The target was a bacterial NusG-like N-terminal domain-containing protein.

Target sequence: MDKEWFVIRTKSRQENLAKEHYSRQGFSVYLPVIKKTIRHARRVSDTVRPFFPGYLFLYLAPNERDWTAISSTIGSIGPVHFGDNYPSVPSSIISNLKTLEDDKGHIANLIEYSRLQKGDKIRIMHGELEGLDGIYVELRGEDRAMILLDFLQRRVTATVPLTAIEAG

Starting nanobody (VHH), numbered sequentially along the chain: QVQLQESGGGLVQPGGSLRLSCAASGSTFGLSTLGWYRQAPGKQREQVATINIFGKEFYADSVKGRFTISRDNAKNTVYLQMNSLKPEDTAVYYCNAVRFGRAPFAEESWGQGTQVTVSS

Modelled complex:
């Protein structure tokens, strides 16, 4: 059978641990990570976080691997399944995900904005509206977001730069 | 969800050119990686070109230098300019949009396809 990608659930905050142990077993492992730029008290720093917290991907031929060993790996809860079936992920999805990575293999923080959905809670992180919470409505142009705010006990819309908001 | 509709296919002689268009409906077009795929009779669907939300372009080796993908977010449209067409480019061409959520599954949309036939 041809190799396919499968989704693995990891224990909370043990994605890298699970990746390390899967790699040592000879699995081909993909753990997508996103670079986060944190601005706190006049400091700017970069951190790297799992793009899908609690998940990673394995590339394997399903007939050639012991699924029990996959489930028992340190840091792992086991493969995602529906009944007795382990759904695979199309390779095109994995390839598209890798196109978002920089030369260090990190997805740029700007891609977080592509994951926003109407109704998502957001917080304004800088600018005149800094500190306010709101609801994402839609993308405006290429780099701005229309959001809903509660301001002076009224629901109002505002358009802010995408870089000024974070998802809650 | 994004709804996608391709146009611009047709019959063309070898060495000729075509420009495919894919119109999208929905407010998430600018948040998606867009692509063109093709499927010839009896073959698997294959990636032709993609363009991500940053405008970075990726091409299959078989089309590099001949095909150009572009996007116009103001018009919610992605294009495939196909030059120097060869009979092996004959296929149904599909537009694709991929958007990642926080769960490890993508929102993926496909168009209905448009036929491109390259023959003398």
């Amino acid at each position: 059978m041809d190799k396919e990608w499968f989704v693995i659930r990891t224990k909370s905050r043990q994605e890298n641990l699970a990746k390390e142990h899967y790699s040592r077993q000879g699995f081909s492992v993909y753990l997508p990570v996103i670079k986060k730029t944190i601005r706190h008290a006049r400091r700017v720093s970069d951190t790297v976080r799992p793009f899908f917290p609690g998940y990673l991907f394995l590339y394997l031929a399903p007939n050639e691997r012991d699924w029990t060993a996959i489930s028992s790996t340190i840091g792992s809860i086991g493969p995602v399944h529906f009944g007795d079936n382990y759904p695979s992920v199309p390779s095109s999805i994995i390839s598209n995900l890798k196109t978002l990575e920089d030369d260090k293999g990190h997805i740029a923080n700007l891609i977080e904005y592509s994951r926003l959905q109407k109704g998502d809670k957001i917080r304004i992180m800088h600018g005149e509206l800094e500190g306010l919470d709101g609801i994402y409505v839609e993308l405006r142009g290429e780099d701005r977001a229309m959001i809903l705010l509660d301001f002076l006990q009224r629901r109002v819309t505002a358009t802010v730069p995408l870089t000024a908001i974070e998802a809650g | 969800q994004v709804q996608l509709q391709e146009s611009g296919g047709g019959l063309v002689q070898p060495g000729g050119s075509l420009r495919l268009s894919c119109a999208a409906s929905g407010s998430t077009f600018g948040l998606s990686t867009l692509g063109w795929y093709r499927q010839a009779p009896g073959k698997q669907r294959e990636q032709v070109a993609t363009i991500n939300i940053f405008g970075k372009e990726f091409y299959a080796d078989s089309v590099k230098g001949r095909f150009t993908i572009s996007r116009d977010n103001a018009k919610n449209t992605v294009y495939l300019q196909m030059n120097s067409l060869k009979p092996e480019d004959t296929a149904v061409y599909y537009c694709n949009a991929v958007r990642f959520g926080r769960a490890p599954f993508a929102e993926e949309s496909w168009g209905q396809g448009t036929q491109v036939t390259v023959s003398s």

All structures and binding changes were computed from predicted interfaces rather than measured.

The first variant changed binder Pro104 to Asp in CDR3, where the proline lay against target Val7, Phe52, Tyr55 and Phe57. According to the model, the mutation likely enhanced binding, and it became part of the baseline. Asp104 only grazed target Gln117, but binder Thr33 and Val98 gained contact with target Asn96, and binder Arg102 with target Arg115. The benefit may have come from a resettling of the interface more than from the aspartate itself.

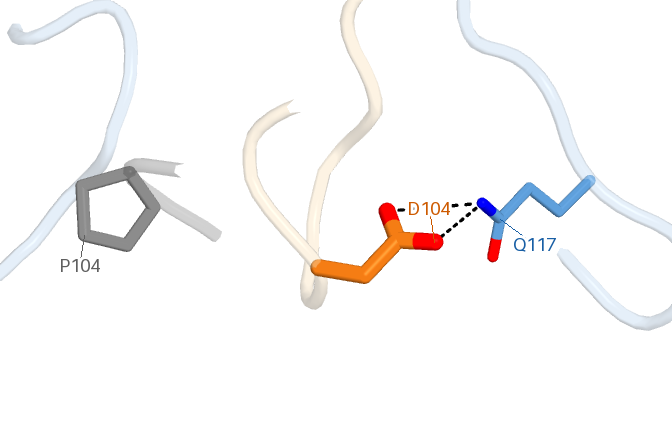
Binder Pro104 to Asp near target Gln117, with the old side chain in gray, the new one in orange and target residues in blue. The close-ups each come from a single predicted structure, whose polar contacts are dashed; the discussion ignores those that don't recur across predictions.

The next variant combined Val98 to His with Arg102 to Tyr in CDR3. The valine touched target Ile93 and Asn96, while the arginine formed a salt bridge with target Glu112 but lay against the like-charged Arg115. With these mutations, predicted engagement was severely impaired, and the baseline was kept. No reliable complex emerged. A larger, polar histidine may have fitted poorly beside target Ile93, although the mutations were not tested separately.

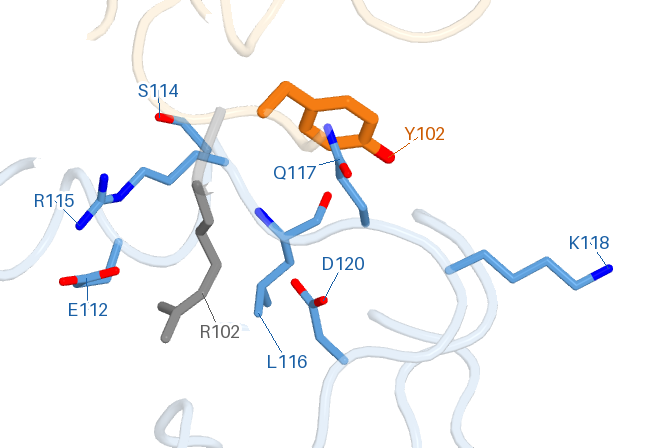
Binder Arg102 to Tyr, with target Glu112, Arg115 and neighboring residues.

Binder Thr28 to Asn, at a CDR1 position without stable target contact, was paired with Asp104 to Pro, which replaced the residue grazing target Gln117. This variant was predicted to bind about as well as the baseline and was not adopted. Asn28 made no lasting contact. Pro104 returned to target Val7, Phe52 and Tyr55, while binder Phe105 lost target Phe52. This trade may have evened out, and it cast doubt on any firm preference for aspartate at 104.

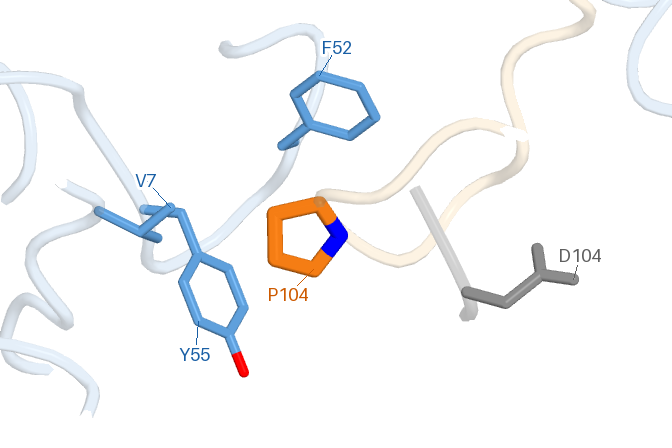
Binder Asp104 to Pro, with target Val7, Phe52 and Tyr55.

Arg102 to Phe and Ala106 to Trp were then combined in CDR3, where the arginine sat between target Glu112 and Arg115 and the alanine touched target Ile93. Together they improved predicted binding, and both entered the baseline. Phe102 rested against target Glu112, Arg115, Leu116 and Ala167, and Trp106 spanned target Phe57, Val89 and Ile93. The rings probably buried more nonpolar surface, and relief of the repulsion from Arg115 may have offset the lost salt bridge. Their individual contributions were not resolved.

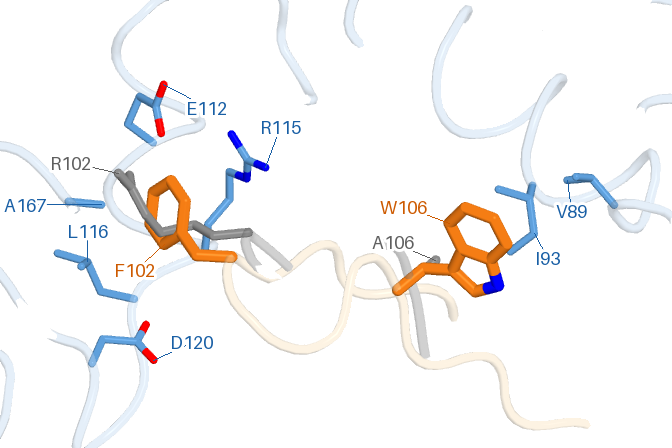
Binder Arg102 to Phe and Ala106 to Trp, with target Val89, Ile93, Glu112, Arg115, Leu116, Asp120 and Ala167.

Another CDR3 variant carried Val98 to Asp and Phe100 to Leu. The valine contacted target Ile93 and Asn96, and the phenylalanine nestled among target Phe51, Phe52, Ile93, Asn96, Leu97 and Leu100. When the pair was modeled, the complex was strongly destabilized, so the baseline stood. The model found no dependable arrangement. Burying a charge beside target Ile93 and shrinking the side chain in a hydrophobic pocket were both plausible causes.

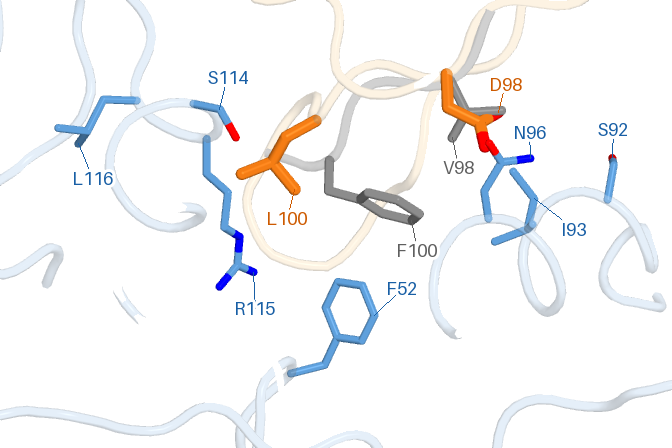
Binder Phe100 to Leu and Val98 to Asp, with target Phe52, Ile93, Asn96 and nearby residues.

Ile53 to Leu in CDR2 was tested with Asn96 to His in CDR3. The isoleucine leaned on target Ile111, and the binder's asparagine brushed the target's own Asn96. The model indicated little effect on binding, and neither mutation was retained. Leu53 kept the Ile111 contact, as expected of a similar aliphatic side chain. His96 lightly touched target Ser92 and Asn96, and a new hydrogen bond from framework Tyr37 to target Asn96 brought no evident benefit.

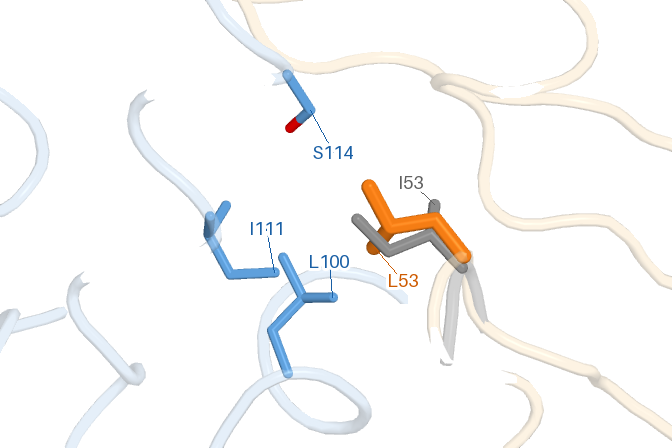
Binder Ile53 to Leu, with target Leu100, Ile111 and Ser114.

Leu31 to Ala in CDR1 accompanied Arg99 to Lys in CDR3. The leucine touched target Ser114, while the arginine hydrogen-bonded to the backbone of target Ser114 and Leu116 and lay along Gln117. Predicted engagement was preserved, leaving the baseline unchanged. Ala31 still reached Ser114, and Lys99 bonded to the target backbone at Ser114, Arg115 and Leu116. Either long, basic side chain apparently could donate to these backbone carbonyls.

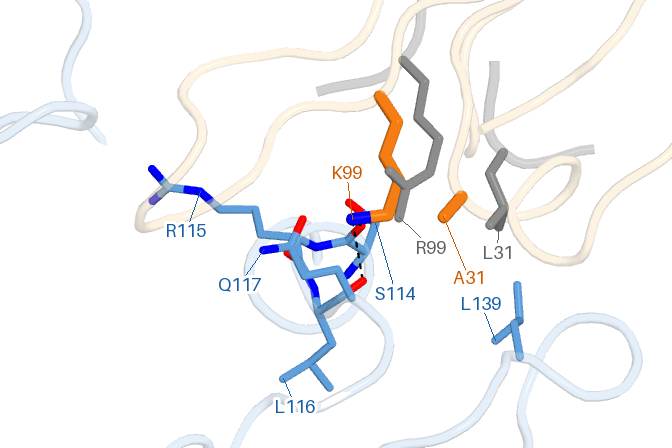
Binder Arg99 to Lys and Leu31 to Ala, with target Ser114, Arg115, Leu116, Gln117 and Leu139.

The following variant changed Asn52 to Thr in CDR2 and Trp106 to Gln in CDR3. The asparagine hydrogen-bonded to the backbone of target Thr99, and the tryptophan covered target Phe57, Val89 and Ile93. The variant was predicted to bind far worse and was discarded. Its placement on the target was uncertain. Threonine may have been too short to keep the backbone bond, and polar glutamine was probably a poor cover for the hydrophobic patch.

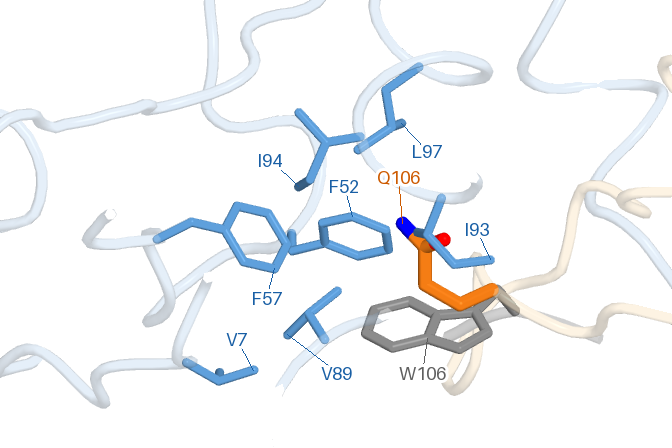
Binder Trp106 to Gln, with target Phe57, Val89, Ile93 and surrounding residues.

Binder Asn96 to Gln and Gly101 to Thr were introduced together in CDR3. The asparagine had only marginal contact with target Asn96, and the glycine backbone hydrogen-bonded to target Arg115. The pair improved predicted binding and was carried into the baseline. Gln96 formed hydrogen bonds with target Ser92 and Asn96, while Thr101 exchanged the Arg115 bond for contact with target Gln117. Binder Glu107 also bonded to Gln117, and binder Thr50 loosened from target Thr99. Closer engagement of either polar site could have explained the gain.

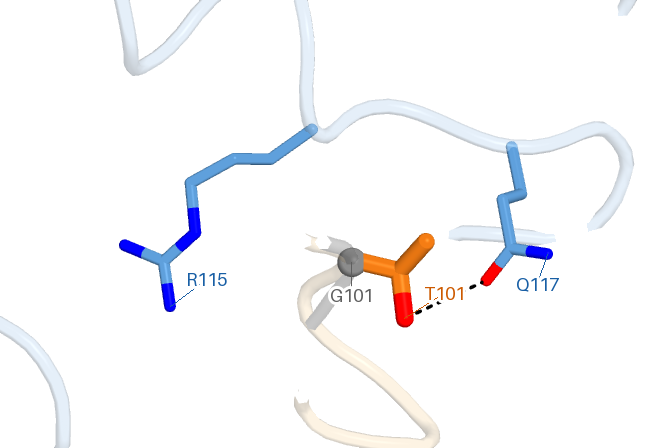
Binder Gly101 to Thr, with target Arg115 and Gln117.

Lys56 to Arg, at a CDR2 position lacking persistent contact, was combined with Gln96 to Asn, which replaced the binder residue bonded to target Ser92 and Asn96. The modeled complex was essentially unaffected, and the baseline remained. Arg56 skimmed target Glu101, binder Asn96 lost the hydrogen bonds, and binder Phe100 picked up target Phe52. The glutamine's bonds therefore seemed dispensable, pointing tentatively to Thr101 as the source of the preceding gain.

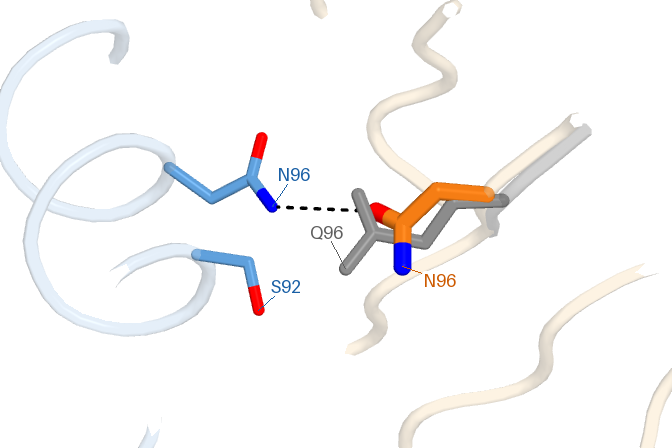
Binder Gln96 to Asn, with target Ser92 and Asn96.

Leu31 to Glu in CDR1 was combined with Asn52 to Leu and Phe58 to Gln in CDR2. The original residues contacted target Ser114, the Thr99 backbone and Thr99, respectively. By the model's account, these mutations likely diminished binding sharply, and none was kept. No trustworthy structure was obtained. Leucine could not supply the side-chain hydrogen bond of binder Asn52, a position also altered in an earlier large loss, but the added charge or the missing ring could also have contributed.

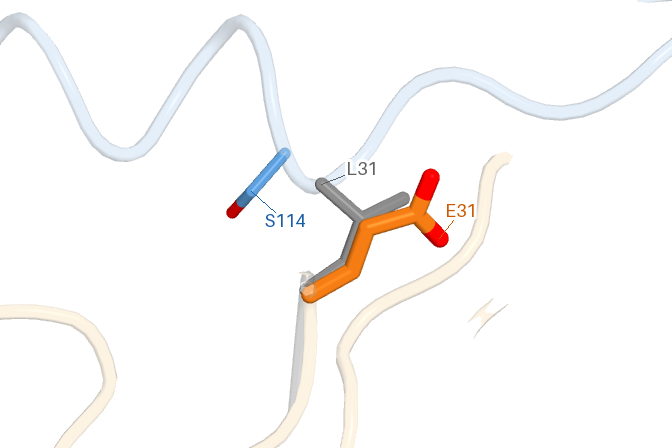
Binder Leu31 to Glu, with target Ser114.

Thr50 to Ser in CDR2 was paired with Glu108 to Pro in CDR3. The threonine lightly touched target Asn96 and Thr99, whereas the glutamate hydrogen-bonded to target Ser92 and lay against Ile93. With this pair, engagement was expected to be greatly impaired, and the baseline was retained. The binder could not be placed with confidence. Proline seemed the likelier cause, since it removed the bonding carboxylate and would have constrained the base of the loop.

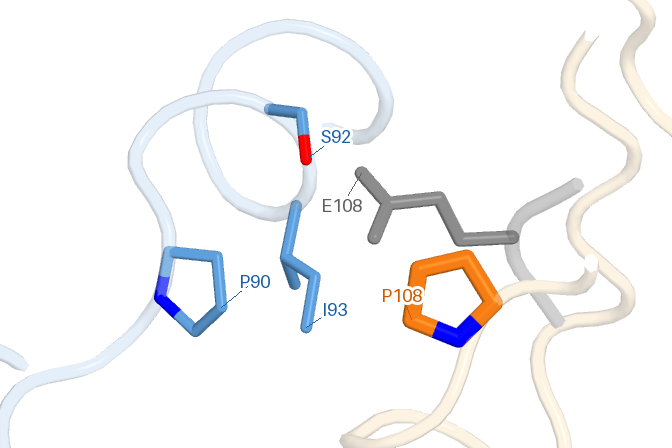
Binder Glu108 to Pro, with target Pro90, Ser92 and Ile93.

In CDR3, Thr101 to Ser and Phe102 to Glu replaced the residues contacting target Gln117 and target Glu112, Arg115, Leu116 and Ala167, respectively. The variant was predicted to bind much worse and was set aside. The binder shifted: Ser101 grazed target Phe51 and Phe52, and Glu102 met target Phe51 and formed a salt bridge with Lys36. Binder Ile53 and Phe54 left target Ile111 for Leu110 and Ala108, and binder Val98 lost target Asn96. A carboxylate was probably unwelcome near target Glu112, and the new salt bridge did not compensate.

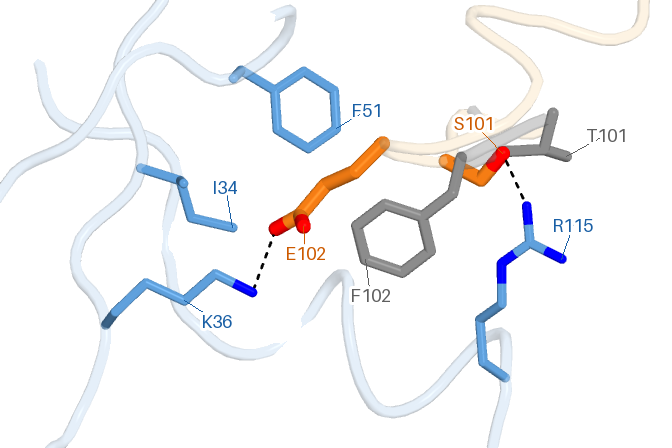
Binder Phe102 to Glu and Thr101 to Ser, with target Ile34, Lys36, Phe51 and Arg115.

Lys56 to Arg was next examined alone, replacing the CDR2 lysine that had no consistent target partner. It had no appreciable effect on predicted binding and was not carried forward. Arg56 again made only glancing contact with target Glu101, suggesting that this position was too peripheral for the opposite charges to matter.

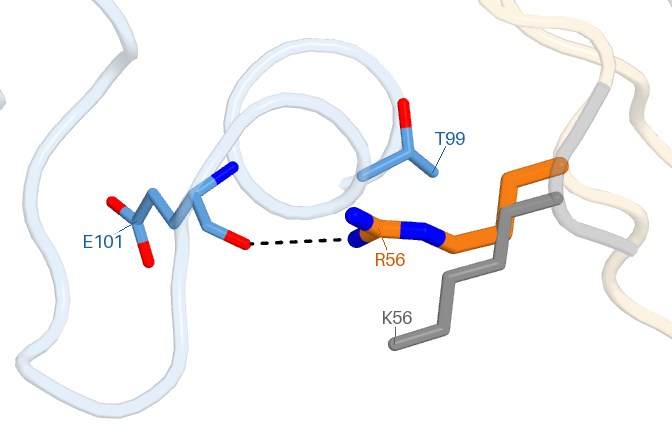
Binder Lys56 to Arg, with target Thr99 and Glu101.

Thr101 to Phe and Phe102 to Pro altered the CDR3 residues lying against target Gln117 and the site around target Leu116. When they were modeled, the complex was destabilized, and the baseline held. The binder moved, with Phe101 brushing target Phe52 and Pro102 meeting target Phe51. Binder Ile53 and Phe54 lost target Ile111, and binder Arg99 lost its bond to the target Leu116 backbone. A ring at 101 apparently did not substitute for one at 102, although proline may also have distorted the loop.

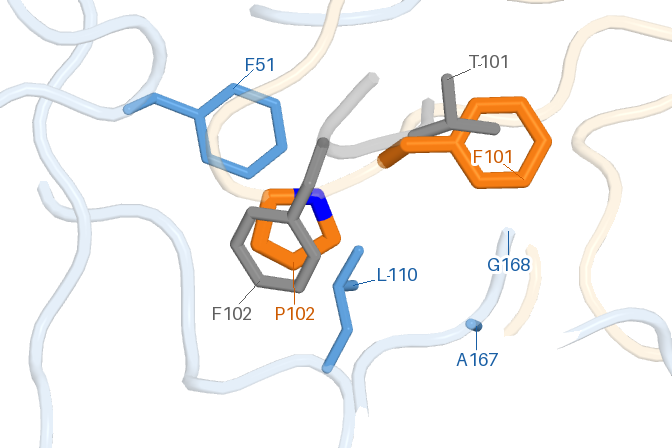
Binder Phe102 to Pro and Thr101 to Phe, with target Phe51, Leu110, Ala167 and Gly168.

Leu31 to Phe and Thr33 to Asn in CDR1 were joined by Glu107 to Asp in CDR3. The leucine touched target Ser114, the threonine touched target Asn96, and the glutamate hydrogen-bonded to target Gln117. The model suggested enhanced binding, and all three entered the baseline. Phe31 reached target Tyr113 as well as Ser114. Asn33 hydrogen-bonded to target Thr99 and to both the side chain and backbone of target Asn96, while Asp107 lost regular contact. The CDR1 gains probably outweighed that loss, though no mutation was isolated.

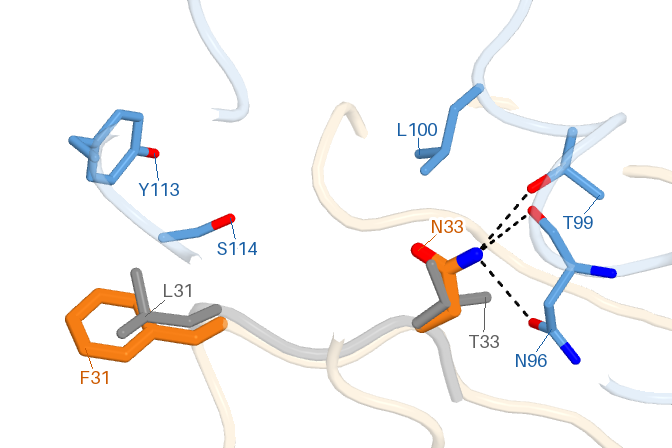
Binder Thr33 to Asn and Leu31 to Phe, with target Asn96, Thr99, Leu100, Tyr113 and Ser114.

Val98 to Ala and Glu108 to Ile were combined in CDR3. Both original residues contacted target Ile93; the valine also touched target Asn96, and the glutamate bonded to target Ser92. Predicted engagement was heavily impaired, so the baseline was kept. No credible binding mode was found. Alanine may have left a gap, and isoleucine could not bond to Ser92. Every variant at either position had fared badly, but always alongside another mutation.

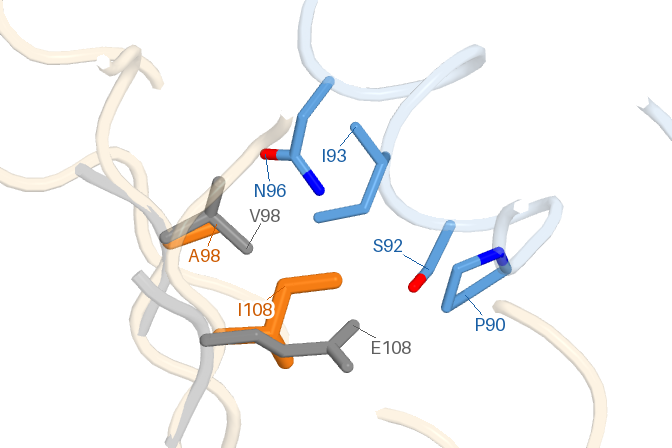
Binder Glu108 to Ile and Val98 to Ala, with target Pro90, Ser92, Ile93 and Asn96.

Gly30 to Ser and Phe31 to Met in CDR1 were tested with Gln96 to Asn in CDR3. The glycine had no stable contact, the phenylalanine lay against target Tyr113 and Ser114, and the glutamine bonded to target Ser92 and Asn96. The variant was predicted to bind much like the baseline and was not adopted. Ser30 remained unengaged, Met31 kept only Ser114, and binder Asn96 merely brushed target Asn96. The ring at 31 thus seemed optional, leaving Asn33 as the likelier source of the earlier improvement.

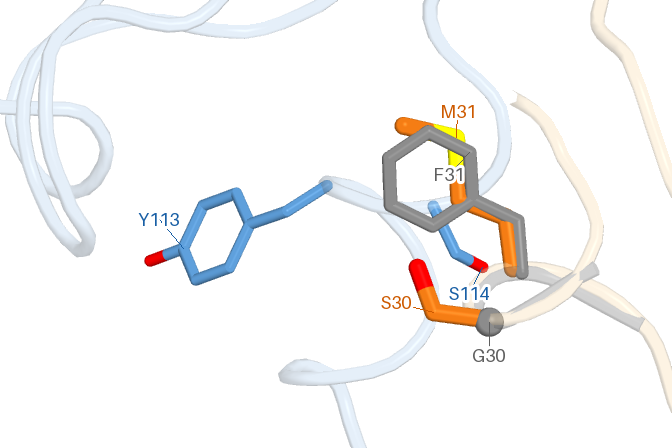
Binder Phe31 to Met and Gly30 to Ser, with target Tyr113 and Ser114.

The best design overall carried Leu31 to Phe, Thr33 to Asn, Asn96 to Gln, Gly101 to Thr, Arg102 to Phe, Pro104 to Asp, Ala106 to Trp and Glu107 to Asp. Its interface was modeled with confidence, and its predicted binding was far better than that of the starting nanobody.

Final sequence: QVQLQESGGGLVQPGGSLRLSCAASGSTFGFSNLGWYRQAPGKQREQVATINIFGKEFYADSVKGRFTISRDNAKNTVYLQMNSLKPEDTAVYYCQAVRFTFADFWDESWGQGTQVTVSS

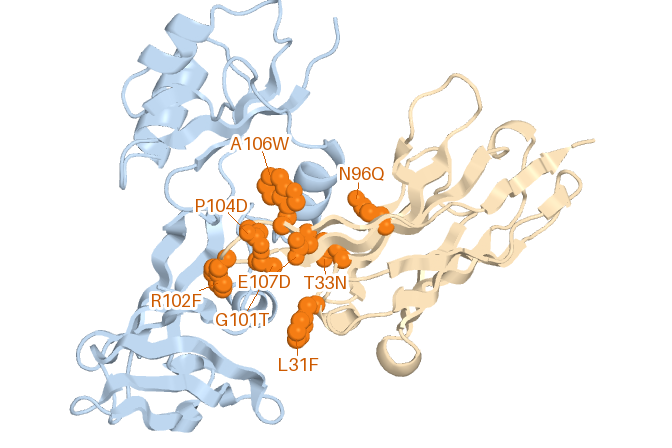
The final complex, with the target in pale blue, the binder in pale orange and side chains differing from the start as orange spheres.

Taken together, the predictions favored a hydrophobic CDR3 surrounded by hydrogen bonds, although most evidence came from combined mutations. Aromatic binder residues suited three sites: Phe100 among target Phe51, Ile93, Leu97 and Leu100; Phe102 beside target Arg115, Leu116 and Ala167; and Trp106 over target Phe57, Val89 and Ile93. Compact Val98 fitted against target Ile93, and binder Ile53 (or leucine) and Phe54 covered target Ile111. The preferred polar residues were binder Asn33 and Asn52 facing target Asn96 and Thr99, arginine or lysine at 99 for the target backbone from Ser114 to Leu116, Glu108 for target Ser92 and, tentatively, Thr101 beside target Gln117.

Binder positions 28, 30, 56, 96 and 104 tolerated the alternatives tried, as did position 31 with nonpolar residues. The predictions argued against replacing binder Asn52, Val98 or Glu108, shrinking Phe100, making Trp106 polar, or placing an acid or proline at 102.